The target was a histidine kinase from Bradyrhizobium.

Target sequence: MSVSPAHELNQPLADILINAEPAQQKLENLTPDLGAIGGTLDHIRRDGQRTAEVIGRLRSLLKRDTT

Starting binder sequence: MSLKEKFEKFIKKARKSLKKAKKRAKKSNSKTDKFQYYLQKEFLEILEDLYKVYSSPSFDDFDDEYNEKALDAMDKVQKRLNNLIEYIKKYIKQ

Structure prediction before any mutation:
Amino acid sequence: MSVSPAHELNQPLADILINAEPAQQKLENLTPDLGAIGGTLDHIRRDGQRTAEVIGRLRSLLKRDTT
Amino acid sequence: MSLKEKFEKFIKKARKSLKKAKKRAKKSNSKTDKFQYYLQKEFLEILEDLYKVYSSPSFDDFDDEYNEKALDAMDKVQKRLNNLIEYIKKYIKQ
């Protein structure tokens, strides 16, 4: 099964953007809801962990396929 | 609109907002405005670093050089994001 790395990475990156937009709107509020901002940032952090895991898996698969 | 174009548009808008927050913080010199400026600045820098992972010219090639740089960039993103979350938690508790 051949799936490009770009396609594998698009999912977690899209999820980050989905959470980044409301986070930015909350940051722009003159009376920001810091609890909500923290929660949204934590979602982005988890999506970033998924991104790093995808990169790690792709690296491992490419090494096995080339050897 | 592609995901790359959505990211670029978002970052452009966030930069304009950051300039406004910077001017507000300088004029008021208030702790709250400085805090808001800091949060927006750190968040934008995190997003710009993350965008570099996506927009790298070698993204589609995914060679050894790309994946090493991408993992390093994601580690930096994760550390900065964790630091920002902890900073917010400390601010709430004071």

Every structure and outcome below reflects a computational prediction of the interface rather than a laboratory measurement.

When Arg24Ser and Ile85Leu were applied to the starting binder, predicted binding went down. In helix 1, the short serine lost arginine's contact with target Leu30. In helix 3, leucine kept target Leu41 and Asp42 but traded Arg45 for Gly38. Either loss could have mattered, and the starting design remained the current lead.

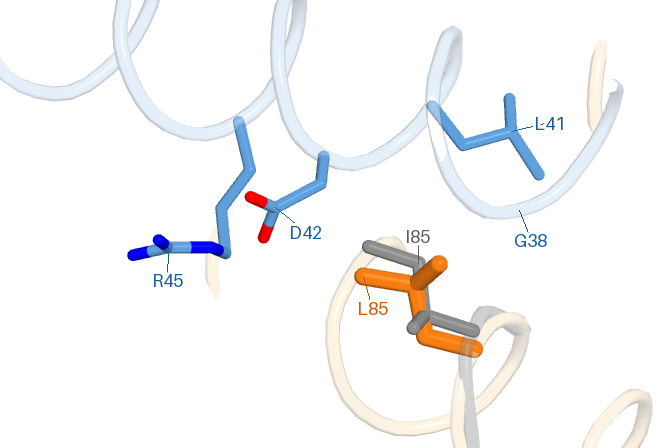
Ile85Leu beside target Gly38, Leu41, Asp42 and Arg45, with the old side chain gray, the new one orange and target residues blue. Each close-up shows one of several predicted models, with close polar atoms joined by dashes; a bond that most other predictions lack is treated as absent in the text.

The complex formed by the Ser17Ala and Leu71Met mutant was predicted to be about as tight as that of the current lead. Alanine in helix 1 still touched target Glu28, although without serine's hydrogen bond. Methionine in helix 3 kept target Ile55 but lost Ala52. Neither lost contact appeared essential, and the pair was not kept.

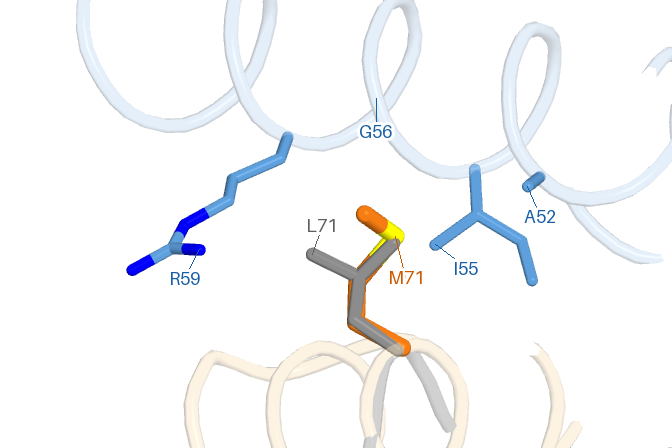
Leu71Met with target Ala52, Ile55, Gly56 and Arg59.

The Ser17Asn and Phe43Met mutant was predicted to bind far less strongly than the current lead. Asparagine preserved the hydrogen bond to target Glu28. In helix 2, however, Phe43 had lain against target Ala20, Ala23, Gln24, Leu27, Leu41 and Ile44, whereas methionine reached only Ala20 and Leu27. Losing the broad aromatic ring was the likelier cause, although it was not tested alone. The pair was discarded.

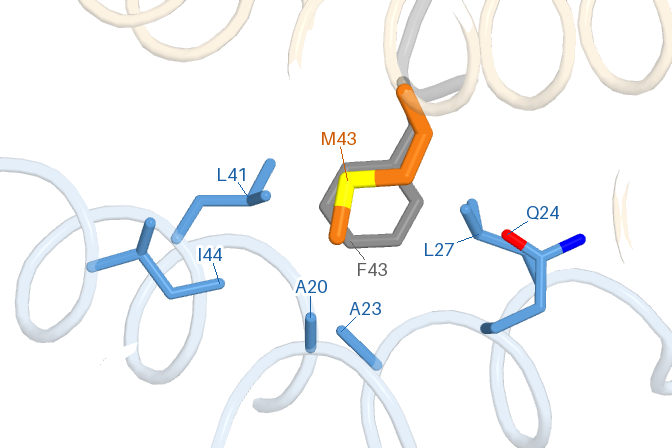
Phe43Met with target Ala20, Ala23, Gln24, Leu27, Leu41 and Ile44.

Predicted binding by the Asp60Gln and Ile85Phe mutant trailed that of the current lead by a wide margin. Loop residue 60 hardly reached target Ala6 in either form. Phenylalanine kept isoleucine's partners and added target Gly38, but binder Leu47 and Leu50 lost target Ala20 and Leu13, respectively, as they had in the Ile85Leu mutant. Reshaping residue 85 may have disturbed how the helices sat on the target. Neither substitution was retained.

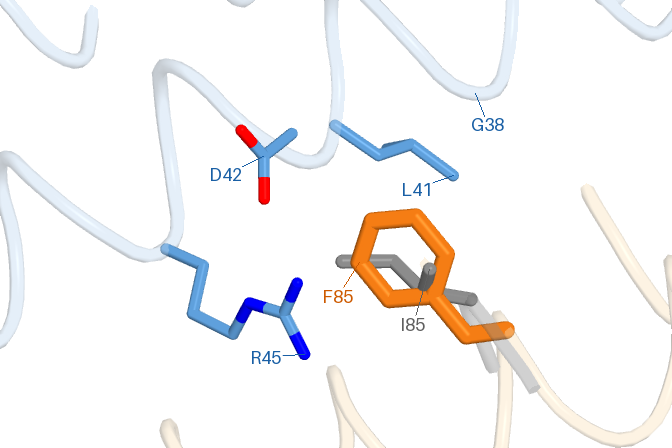
Ile85Phe with target Gly38, Leu41, Asp42 and Arg45.

With Ser17Asp and Leu81Ile, predicted binding fell steeply. Aspartate put a negative charge beside target Glu28, where serine had offered a hydrogen bond. Isoleucine in helix 3 kept target Ile44 and Arg45 and added Leu41. Charge repulsion was a plausible explanation, though the β-branched isoleucine might also have altered the packing. The current lead stood.

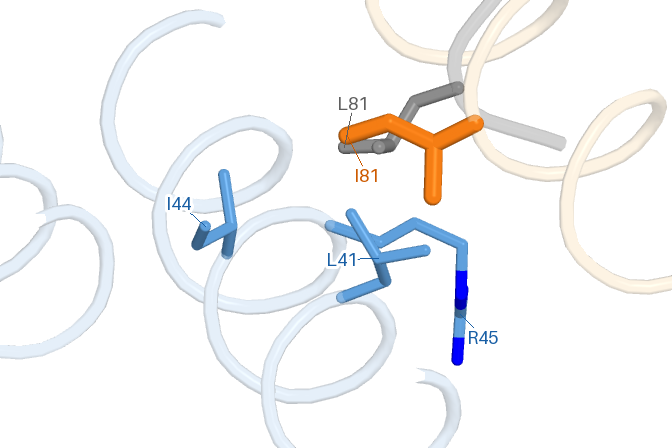
Leu81Ile with target Leu41, Ile44 and Arg45.

The complex bearing Phe7Tyr and Phe10Leu, both in helix 1, was predicted to be tighter than that of the current lead. Phe7 had only grazed target Leu13 and Leu17; tyrosine rested on both and hydrogen-bonded to the Leu13 backbone. The smaller Leu10 gave up target Leu17 while keeping Ala20, Glu21 and Gln24, so the substitutions may have complemented each other. Nearby, binder Lys13 formed a salt bridge with target Glu28 as Ser17 lost its hydrogen bond there. This mutant became the current lead.

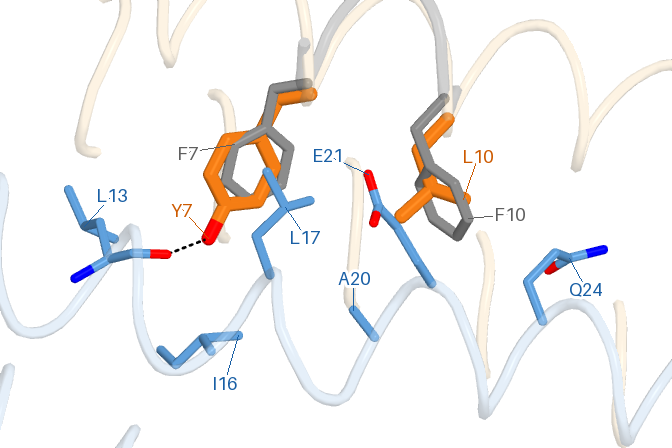
Phe7Tyr and Phe10Leu with target Leu13, Ile16, Leu17, Ala20, Glu21 and Gln24.

The Tyr54Val and Asn67Leu mutant was predicted to bind more strongly than the current lead. Valine, in the loop after helix 2, kept tyrosine's contact with target Leu13. In helix 3, Asn67 had met only target Arg59, whereas leucine also nestled against Ile55, Leu58 and Leu62, the latter pair previously covered by binder Phe62. A nonpolar side chain probably suited this hydrophobic patch better than an amide, although its contribution was not isolated. Both substitutions were carried into the new current lead.

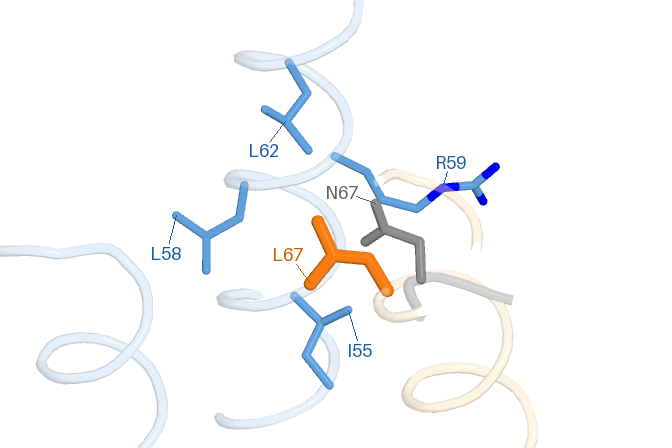
Asn67Leu with target Ile55, Leu58, Arg59 and Leu62.

Predicted binding by the Phe35Tyr and Leu39Arg mutant resembled that of the current lead. In helix 2, tyrosine lost phenylalanine's steady contact with target Leu34, while arginine kept Leu27 and reached Leu34 itself. Arginine's long aliphatic stem may have compensated for the ring. The pair was not adopted.

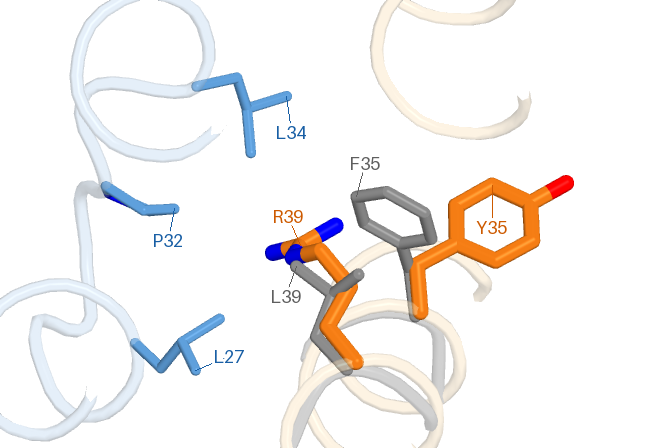
Phe35Tyr and Leu39Arg with target Leu27, Pro32 and Leu34.

When Gln36Glu and Asp63Thr were introduced, predicted binding stayed flat. Glutamate in helix 2 still touched target Pro32 but, lacking an amide donor, lost the hydrogen bond to the backbone of target Asn29. Loop residue 63 only brushed target Leu62 before and after. The hydrogen bond seemed dispensable, and the current lead was unchanged.

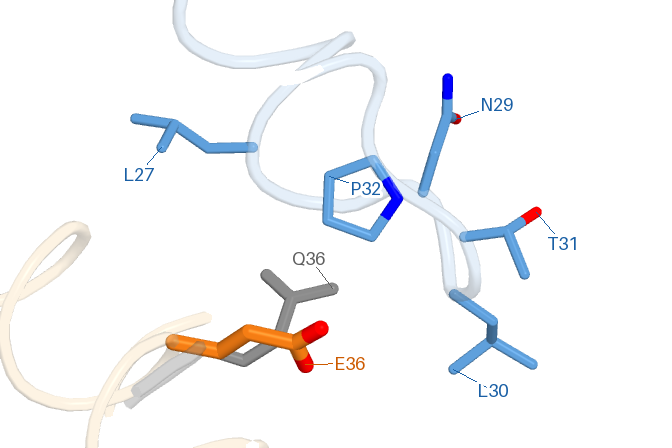
Gln36Glu with target Leu27, Asn29, Leu30, Thr31 and Pro32.

The complex formed with Leu3Ile and Ile92Arg was predicted to be about as tight as that of the current lead. Early in helix 1, isoleucine kept target Leu13 and Ala14 but lost Asn10. At the end of helix 3, arginine lay against target Leu34 as isoleucine had, perhaps with its charge free to face solvent. Neither was kept.

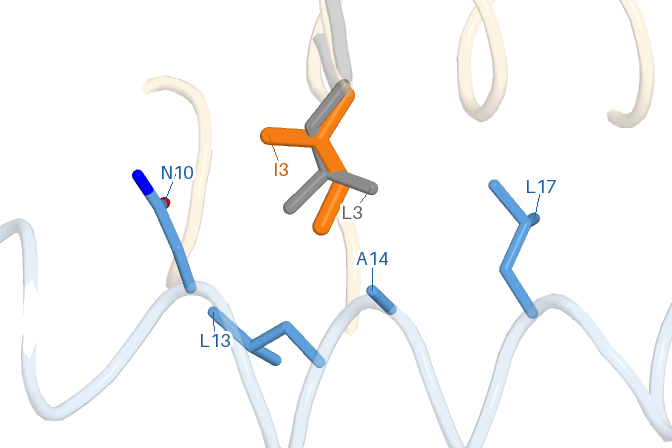
Leu3Ile with target Asn10, Leu13, Ala14 and Leu17.

The Val53Met and Leu67Trp mutant was predicted to bind about as strongly as the current lead. Methionine in helix 2 kept target Leu13 but lost Leu9. Tryptophan covered the same patch as leucine and extended to target Pro5. The site evidently had room for a larger hydrophobic group, but the pair brought no net gain and was set aside.

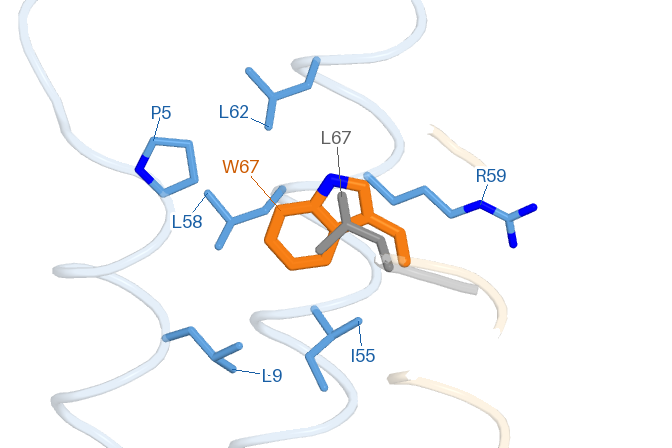
Leu67Trp with target Pro5, Leu9, Ile55, Leu58, Arg59 and Leu62.

Predicted binding by the Leu71Met and Ile92Leu mutant matched that of the current lead. This time methionine retained both target Ala52 and Ile55, and Leu92 preserved the contact with target Leu34. These conservative exchanges apparently supplied equivalent nonpolar surface, and neither was carried forward.

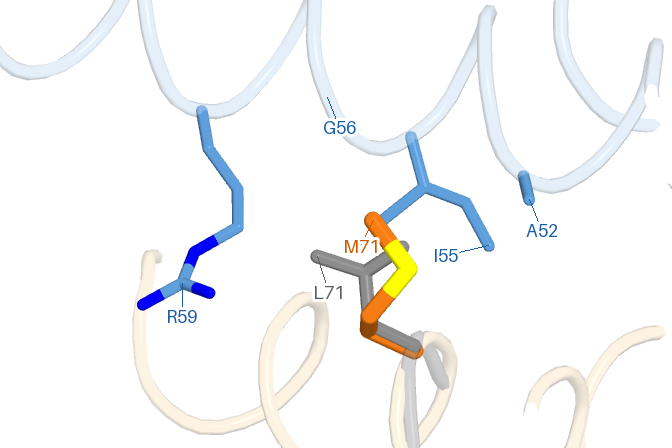
Leu71Met with target Ala52, Ile55, Gly56 and Arg59.

With Phe62Lys and Glu68Arg, predicted binding held level. Loop residue Phe62 had rested on target Pro5 and Ala6; lysine scarcely touched the target, but binder Tyr66 and Leu67 picked up Pro5, possibly compensating. In helix 3, residue 68 stayed against target Arg59 despite the charge reversal, suggesting that its charge mattered little. The current lead was retained.

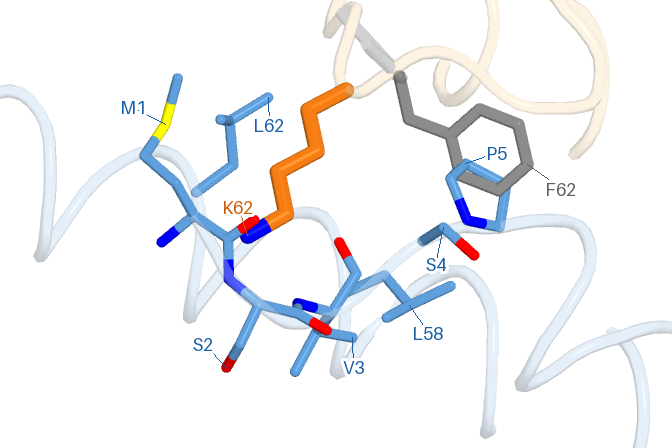
Phe62Lys with target Met1, Ser2, Val3, Ser4, Pro5, Leu58 and Leu62.

The complex bearing Lys13Ala and Ile92Met was predicted to be comparable to that of the current lead. Alanine removed the salt bridge to target Glu28, while methionine kept target Leu34 and added Gly35. The salt bridge was either worth little or offset by the extra packing. The pair was not adopted.

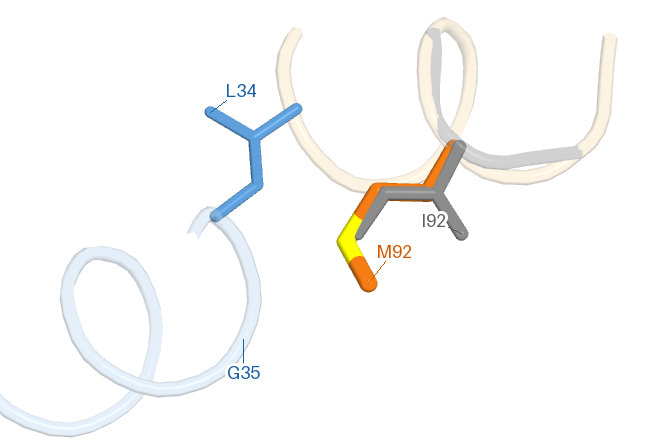
Ile92Met with target Leu34 and Gly35.

The Ser56Ala and Glu68Asp mutant was predicted to bind about as well as the current lead. Loop residue 56 made no lasting target contact in either form. Where glutamate had simply leaned on target Arg59, aspartate formed a salt bridge, but binder Asp64 lost its own to that arginine. One ion pair seemingly replaced another, and the current lead stood.

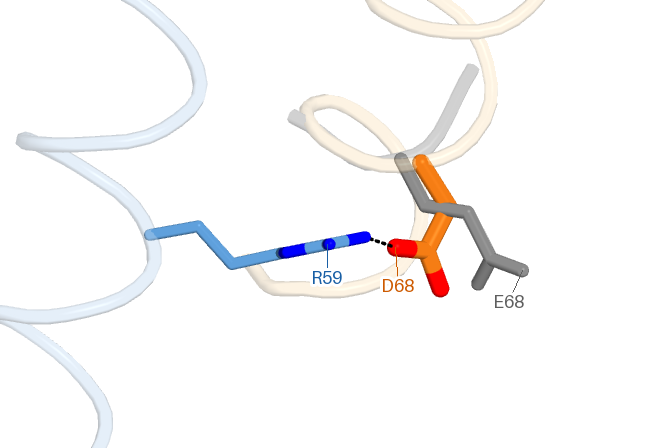
Glu68Asp with target Arg59.

Predicted binding by the Gln36Trp and Phe62Val mutant was similar to that of the current lead. Tryptophan exchanged glutamine's contacts with target Asn29 and Pro32 for packing against Leu27, Leu30, Thr31, Leu34 and Ile37, while binder Arg24 lost target Leu30. Valine kept target Pro5 and Ala6. The contacts did not explain why broader packing brought no benefit, and neither substitution was kept.

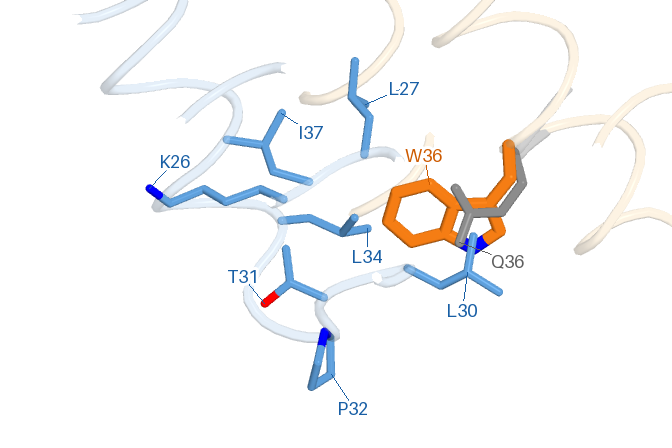
Gln36Trp with target Lys26, Leu27, Leu30, Thr31, Pro32, Leu34 and Ile37.

When Glu68Met and Ile92Glu were applied, predicted binding showed no clear change. Methionine maintained the contact with target Arg59 without a charge. Glutamate stayed against target Leu34 and added a hydrogen bond to the Gly35 backbone. Both positions again appeared permissive, and the current lead remained.

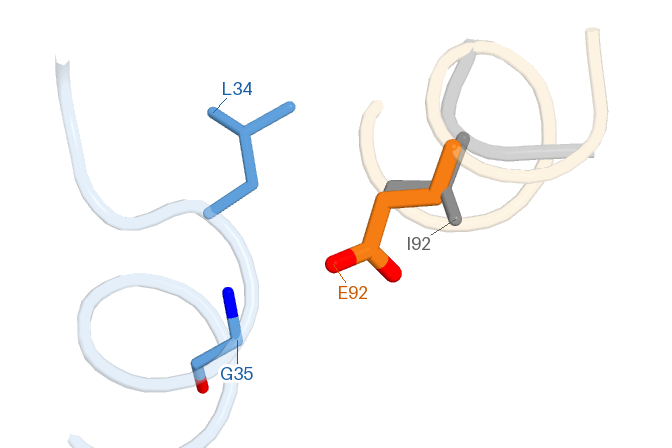
Ile92Glu with target Leu34 and Gly35.

The complex formed with Leu50Met and Ser55Trp was predicted to be looser than that of the current lead. Methionine in helix 2 kept target Ile16. Loop residue Ser55 had only skimmed target Ala6 and Asn10; tryptophan settled on target Leu13, while binder Val53 lost that contact and Phe62 lost target Ala6. The bulky ring may have displaced existing packing, although methionine could have contributed. The pair was discarded.

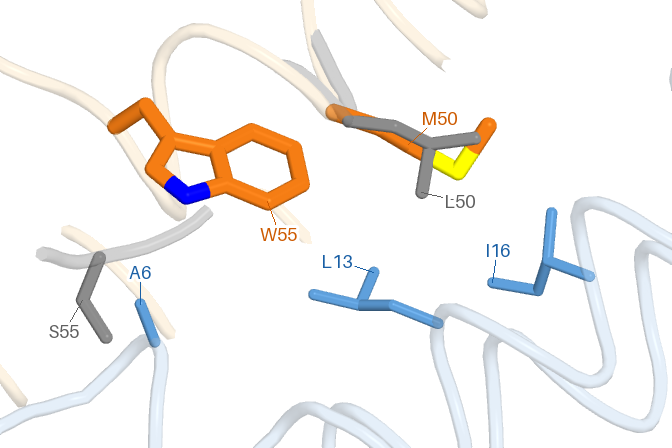
Leu50Met and Ser55Trp with target Ala6, Leu13 and Ile16, the old binder superimposed on the new pose.

The best design overall therefore carried Phe7Tyr, Phe10Leu, Tyr54Val and Asn67Leu. It was predicted to bind far better than the starting design, and its interface was modelled with confidence.

Final binder sequence: MSLKEKYEKLIKKARKSLKKAKKRAKKSNSKTDKFQYYLQKEFLEILEDLYKVVSSPSFDDFDDEYLEKALDAMDKVQKRLNNLIEYIKKYIKQ

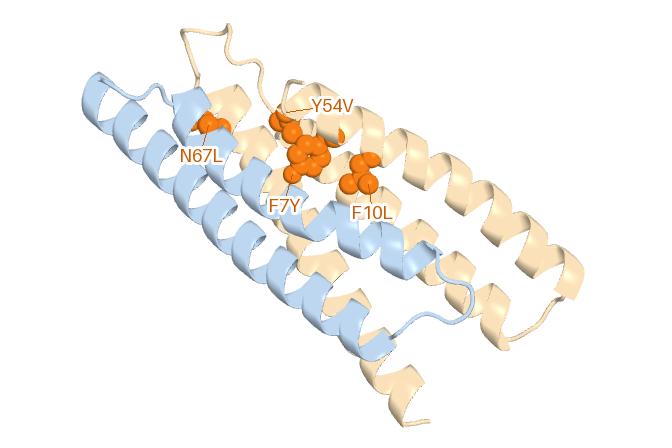
The whole final complex, with the target pale blue, the binder pale orange and side chains that differ from the start shown as orange spheres.

For this target, the predictions favored nonpolar side chains fitted closely to its helices. In the binder, this meant a broad aromatic ring at position 43, spanning target Ala20, Leu27, Leu41 and Ile44; isoleucine at 85 and leucine at 81 near target Leu41 and Arg45; and leucine or tryptophan at 67 against target Ile55 and Leu58. Tyrosine at 7, packing on target Leu13 and Leu17 and bonding to the backbone, was favored together with leucine at 10. Valine sufficed at 54, and leucine or methionine at 71. Because substitutions came in pairs, these individual preferences remained inferences.

Binder positions 36, 62, 68 and 92 accepted varied chemistry, and adding contacts there did not improve predicted binding. The changes to avoid, judging from the mutants that fared worse, were a slimmer side chain at 43, leucine or phenylalanine at 85, a negative charge at 17 beside target Glu28, and a bulky ring at 55 where the binder already covered target Leu13.